# Minibinder substitutions against S-adenosylmethionine decarboxylase proenzyme

The target is S-adenosylmethionine decarboxylase proenzyme from Paraglaciecola.

Target sequence: MQNNYTPGKHLLLDLYQARNLSDISSVEQALMEAASACDAIVLQKNFHSFGEEQGITGMLLLSESHISIHTWPESHFAAVDIFMCGNCDPNLALAPIKKHFCPERVDVREFDRGTLLKKPLQIDGSI

Starting binder sequence: MEEEEDDEEEEENAELLLEIMKLRLQWFDEQIEQNPDDGGEWRRIREEFEKRIEQLEKALEEKKS

Modelled complex:
């Protein structure tokens, strides 16, 4: 069977009524566990706190992928973006994310990254 | 020449994060549009998120200068 290059999948997760959104170290660990569930190798971490009540924005850069999160503790809301390419299945990251943040509802949206490339979004990143 | 390599990786990482955040803004705009009766909650989330983008852009710009 021929190996076809797959540009990747984007999963956008909206976590409602979520918990554990204020501690930068535990948010980072949740993403590390999500990456581990996908057998991804973490290359870099980039996490920022904007104040205890204003939330956290962070990203793990993986070898061919990335996971990002943005939290709003006062709203009990988090937005997680999971970009995986190759043979990684980003759906494997959902279980650790749900376990850590305990949302009452998760809305999941998915796109293929190649679809975005076929309809250019004003190319400002070189690919 | 070790310092130049580390700085470039951090800048590329920060630029990638900003690109992802700007894509996420489009999603928040959809939520605002689909939830006009939410008392402004999605609009508040989006406005706070824009401020984060501005703060991170400023930090990246200061590192480049």
């Amino acid at each position: 069977m021929q190996n076809n290059y797959t540009p990747g999948k984007h999963l956008l997760l909206d976590l409602y009524q979520a918990r554990n959104l204020s501690d930068i170290s535990s948010v980072e660990q949740a993403l590390m566990e999500a990456a581990s569930a996908c057998d991804a190798i973490v290359l870099q971490k980039n996490f920022h706190s904007f104040g205890e009540e204003q939330g956290i924005t962070g990203m793990l850069l993986l070898s061919e992928s990335h996971i990002s999160i943005h939290t709003w503790p006062e709203s009990h809301f988090a937005a997680v973006d999971i970009f995986m390419c190759g043979n990684c299945d980003p759906n494997l990251a959902l279980a650790p994310i749900k376990k850590h943040f305990c949302p009452e509802r998760v809305d999941v949206r998915e796109f293929d990254r190649g679809t975005l490339l076929k309809k250019p979004l004003q190319i400002d990143g070189s690919i | 020449m070790e310092e130049e390599e580390d700085d470039e990786e951090e800048e590329e990482n920060a630029e990638l994060l900003l690109e992802i955040m700007k894509l996420r803004l489009q999603w928040f705009d959809e939520q605002i549009e689909q939830n006009p009766d939410d008392g402004g909650e999605w609009r508040r989330i989006r406005e706070e998120f824009e401020k984060r983008i501005e703060q991170l852009e400023k930090a990246l710009e200061e590192k480049k200068s």

Every structure and binding outcome here comes from prediction rather than measurement.

## Step 1: Glu19Arg, Glu41Met, Arg52Gln

The Glu19Arg, Glu41Met and Arg52Gln changes seem to hurt predicted binding badly. In the starting binder, Glu19 has no steady contact and Glu41 hydrogen-bonds to target Ser75. Arg52 does much more, lying against target Phe50 and Trp72 and hydrogen-bonding to Thr57 and the backbone of Gln54, Ile56 and Thr71. Glutamine may be too short for this network, but the variant cannot be placed reliably and is dropped.

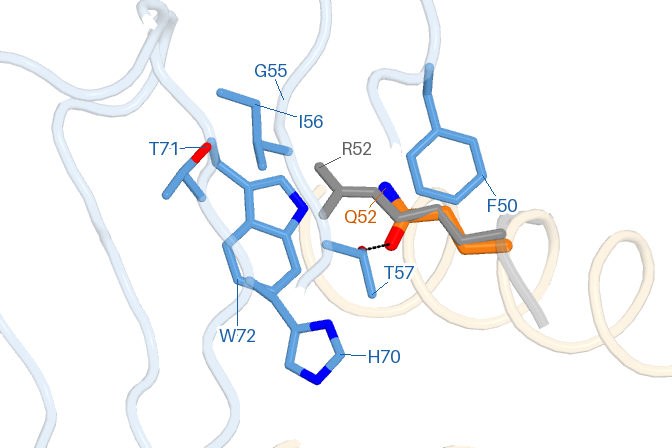
Binder Arg52Gln near target Phe50, Thr71 and Trp72, with the old side chain gray, the new one orange and target residues blue. Dashes in these pictures mark polar contacts in a single prediction; a bond that most other predictions lack is treated as absent in the text.

## Step 2: Glu41Arg, Arg52Tyr

Glu41Arg with Arg52Tyr, compared with the parent sequence (the best so far), produces far looser predicted binding. No dependable binding mode emerges. Tyrosine offers a ring for packing but cannot reproduce arginine's several hydrogen bond donors, a plausible cause, although position 41 also changes.

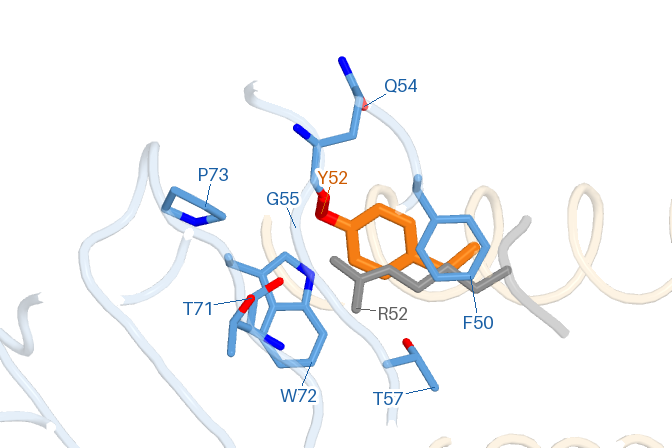
Binder Arg52Tyr near target Phe50, Gln54 and Trp72.

## Step 3: Arg24Asp, Glu41Phe, Leu56Phe

For Arg24Asp, Glu41Phe and Leu56Phe, the predicted binding verdict is unfavorable. Binder Arg24 forms salt bridges with target Asp14 and Asp81. Aspartate instead hydrogen-bonds to target His70 and puts negative charge beside Asp81. That reversal probably outweighs the new contacts of binder Phe41 with target Tyr16 and Phe77. Binder Phe56 keeps leucine's partners, target His48 and Phe50.

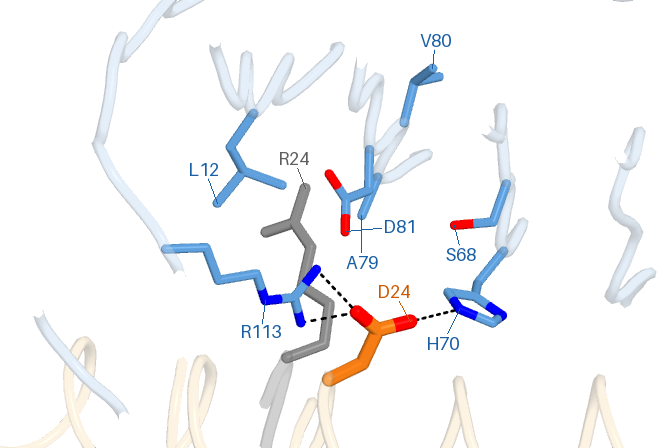
Binder Arg24Asp near target Leu12, His70 and Asp81.

## Step 4: Ile20Val, Phe49Leu

The Ile20Val and Phe49Leu substitutions seem to hurt modelled binding. Binder Ile20 rests against target His66 and Asp81, whereas valine only grazes Ser68 and His70. Binder Leu49 keeps target Trp72 but loses His70. Both side chains shrink, so poorer filling of the interface is a likely explanation.

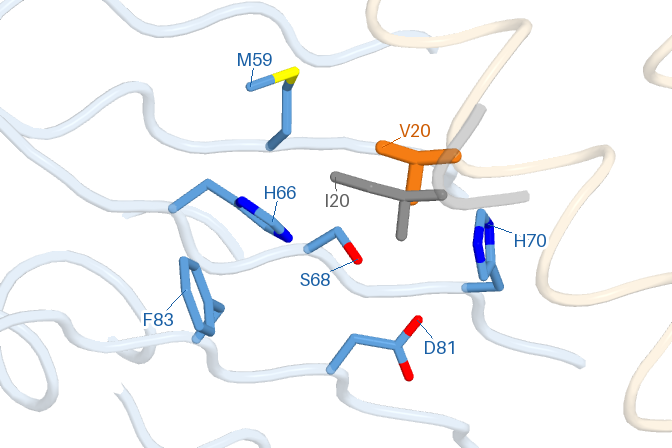
Binder Ile20Val near target His66, Ser68, His70 and Asp81.

## Step 5: Arg44Leu, Arg52Asn

Arg44Leu and Arg52Asn in the binder produce much looser computed binding than the parent sequence. The variant's placement is uncertain. Since binder Arg44 has no steady target contact, suspicion falls on position 52, where asparagine lacks arginine's reach and charge.

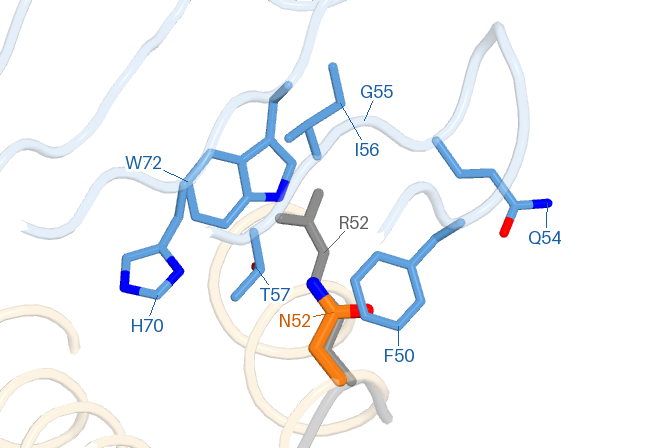
Binder Arg52Asn, overlaid on the parent's pose, near target Phe50, Gln54 and Trp72.

## Step 6: Trp27Asp

Looking at Trp27Asp, the predicted verdict is favorable. Binder Trp27 lies against target Leu12, Arg109 and Phe111, and aspartate trades this packing for a salt bridge with Arg109. Complementing that positive charge appears to be worth more than covering it with a large ring. The variant becomes the parent sequence.

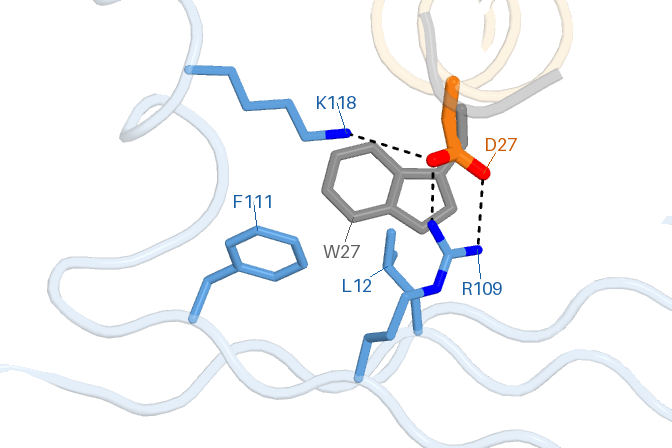
Binder Trp27Asp near target Leu12, Arg109 and Phe111.

## Step 7: Arg24Glu, Phe49Val

The Arg24Glu and Phe49Val changes seem to weaken predicted binding. Binder Glu24 hydrogen-bonds to target Ser68 and His70, but gives up both salt bridges and sits near the like-charged Asp81. Binder Val49 still meets target His70 and Trp72. The binder shifts, and its Asp27 loses target Arg109. As in step 3, charge reversal is the likely culprit, though it is not tested alone.

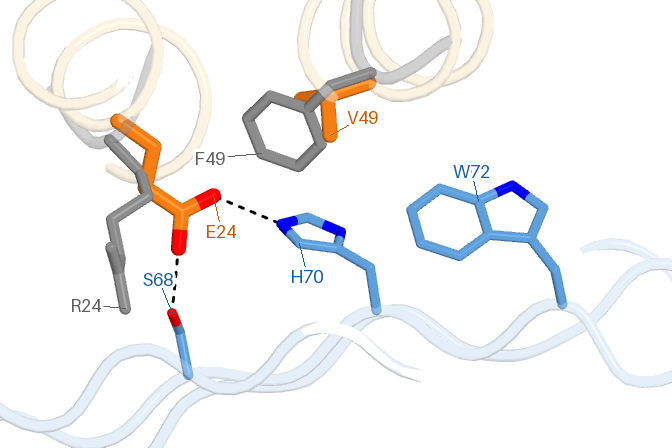
Binder Arg24Glu and Phe49Val near target Ser68, His70 and Trp72, with the old binder overlaid on the new pose.

## Step 8: Glu41His, Phe49Met

Compared with the parent sequence, Glu41His and Phe49Met produce tighter predicted binding. Binder Glu41 only brushes target Ser75, while histidine settles against the aromatic Tyr16 and Phe77. Binder Met49 retains target His70 and Trp72, and its flexible chain may fit there better than branched leucine or valine. Either substitution could be responsible, and both are carried forward.

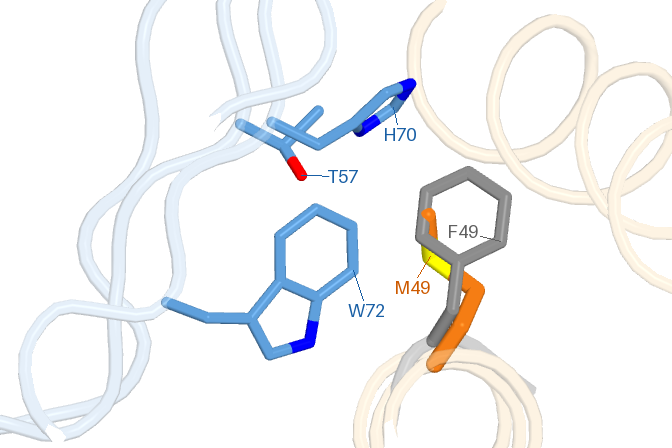
Binder Phe49Met near target Thr57, His70 and Trp72.

## Step 9: Arg24Ile, His41Ile, Arg52Val

For Arg24Ile, His41Ile and Arg52Val, the computed verdict is strongly unfavorable. The model finds no trustworthy placement. Aliphatic side chains cannot replace the salt bridge from binder Arg24 to target Asp14, or the hydrogen bonds from binder Arg52 to the target backbone. Losing the ring at position 41 may add to the cost.

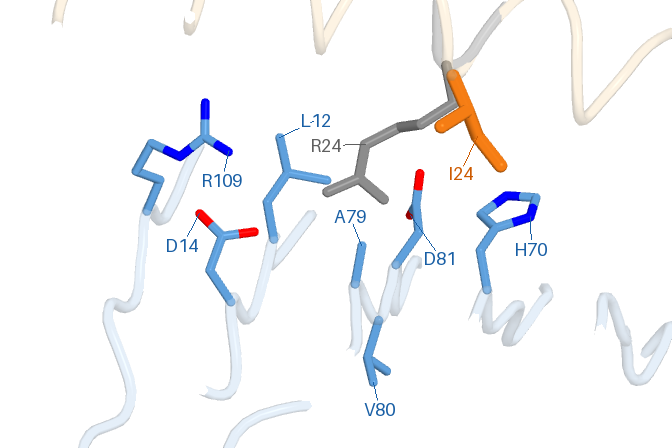
Binder Arg24Ile, overlaid on the parent's pose, near target Asp14, Asp81 and Arg109.

## Step 10: Ala59Leu

The Ala59Leu change seems to do little to predicted binding. Binder Ala59 has no steady partner, and leucine only just reaches target His48, suggesting that this position lies at the edge of the interface. The parent sequence stays.

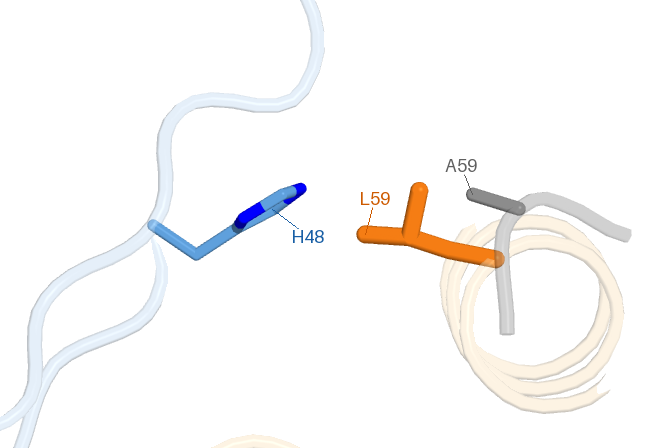
Binder Ala59Leu near target His48.

## Step 11: Phe28Arg

Phe28Arg in the binder produces far looser modelled binding than the parent sequence. Phe28 sits against target Trp72, while the arginine variant cannot be positioned with confidence. A charged group is probably costly to bury against this aromatic surface, and here no second substitution shares the blame.

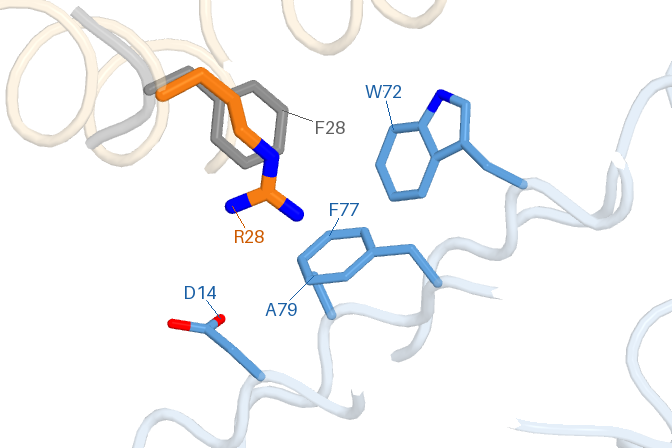
Binder Phe28Arg, overlaid on the parent's pose, near target Trp72, Phe77 and Ala79.

## Step 12: Ala14Leu, Leu23Phe, Lys51Arg

Looking at Ala14Leu, Leu23Phe and Lys51Arg, the predicted verdict is favorable. Binder Leu23 has no steady contact, but phenylalanine reaches target Leu117, Lys119 and Pro120. Neither Leu14 nor Arg51 of the binder engages the target consistently. The ring's added packing is the most plausible cause, though it is not isolated. All three join the parent sequence.

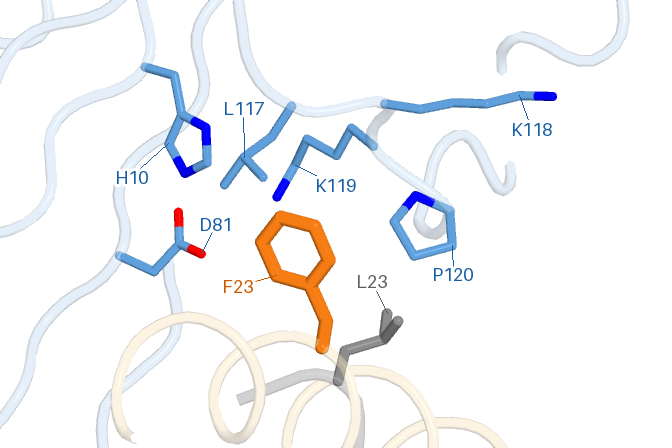
Binder Leu23Phe near target Leu117, Lys119 and Pro120.

## Step 13: Asn13Ile

The Asn13Ile substitution seems to leave computed binding about the same. Binder Asn13 touches target Asn46 and makes a backbone hydrogen bond with it. Isoleucine loses the bond but lies across target Gln44, Lys45, Asn46 and Met59. The effects may cancel, and the parent sequence keeps asparagine.

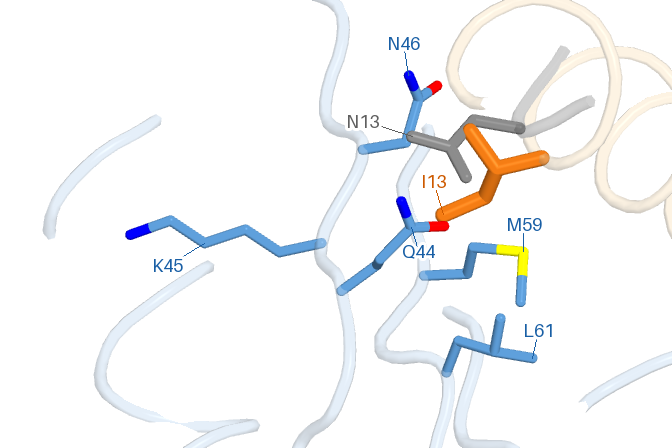
Binder Asn13Ile near target Gln44, Asn46 and Met59, with the old binder overlaid on the new pose.

## Step 14: Leu16Met

Leu16Met, compared with the parent sequence, produces tighter predicted binding. Both side chains touch target Met59, and the only new contact is between binder Leu17 and target Gly58. Methionine's flexibility may improve the fit, but the contacts do not clearly explain the gain. Met16 is carried forward.

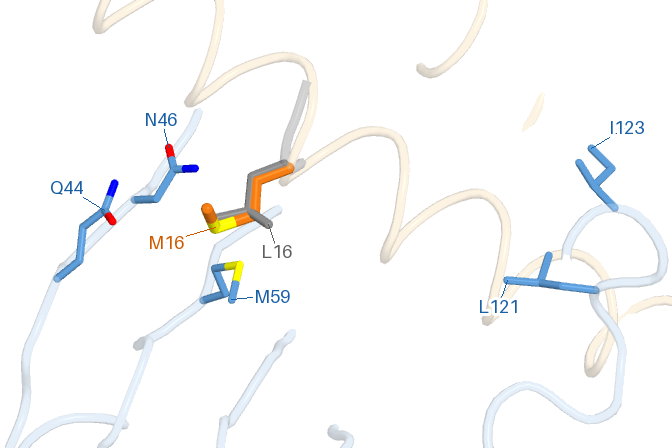
Binder Leu16Met near target Gln44, Asn46 and Met59.

## Step 15: Gln26Ala, Trp42Ser

For Gln26Ala with Trp42Ser, the modelled verdict is unfavorable. Binder Gln26 leans on target Pro120, and binder Trp42 on target Asp14 and Phe77. Neither small replacement holds a steady contact, so lost packing at either or both sites probably explains the decline.

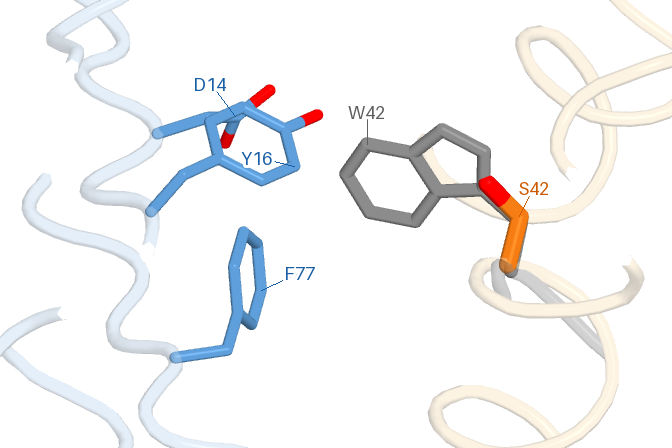
Binder Trp42Ser near target Asp14, Tyr16 and Phe77.

## Step 16: Glu33Arg, Glu48Gly

The Glu33Arg and Glu48Gly changes seem to hurt predicted binding. Binder position 33 has no steady contact in either form. Binder Glu48 rests against target Trp72 despite the nearby negative charge of Glu74. Glycine removes that repulsion but hardly reaches Trp72 and tends to destabilize helices, which may cost more.

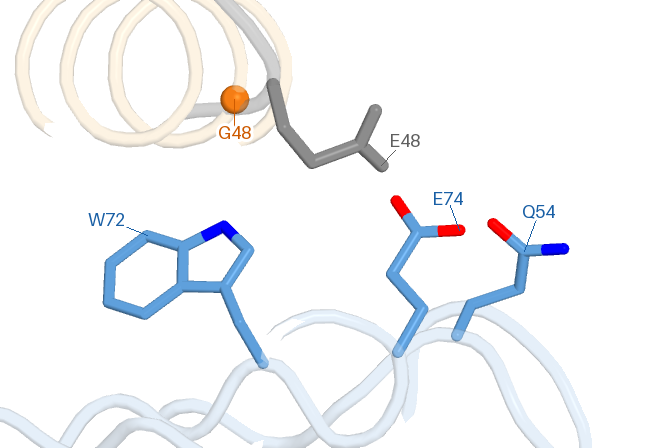
Binder Glu48Gly near target Gln54, Trp72 and Glu74.

## Final design

The best design comes from step 14 and is predicted to bind far better than the start. It carries Ala14Leu, Leu16Met, Leu23Phe, Trp27Asp, Glu41His, Phe49Met and Lys51Arg.

Final binder sequence: MEEEEDDEEEEENLEMLLEIMKFRLQDFDEQIEQNPDDGGHWRRIREEMERRIEQLEKALEEKKS

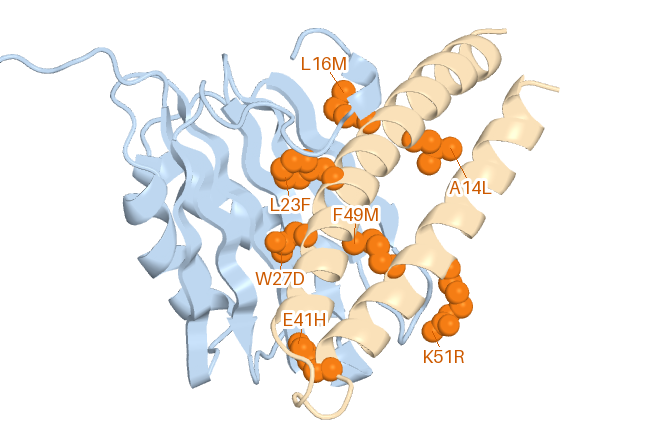
The final complex, with the target pale blue, the binder pale orange and side chains that differ from the start as orange spheres.

## What this target wants from a binder

On the binder's first helix, the predictions favor matched charges: Arg24 against target Asp14 and Asp81, and Asp27 against target Arg109. Around these they favor hydrophobic side chains, with binder Met16 and Ile20 on target Met59, binder Phe23 on target His10 and Pro120, and binder Phe28 on target Trp72.

On the second helix, they favor Arg52, which combines packing against target Phe50 and Trp72 with hydrogen bonding to the target backbone. Every variant lacking it fares far worse, though each carries other substitutions. Rings at binder positions 41 and 42 appear to suit target Phe77, and methionine at 49 appears to suit target His70 and Trp72.

The predictions argue against arginine at binder position 28 and, from combined substitutions, against acidic residues at 24, replacing Arg52, or trimming side chains at 20, 26, 42 and 48. Extra hydrophobic bulk at 13 or 59 brings no predicted gain.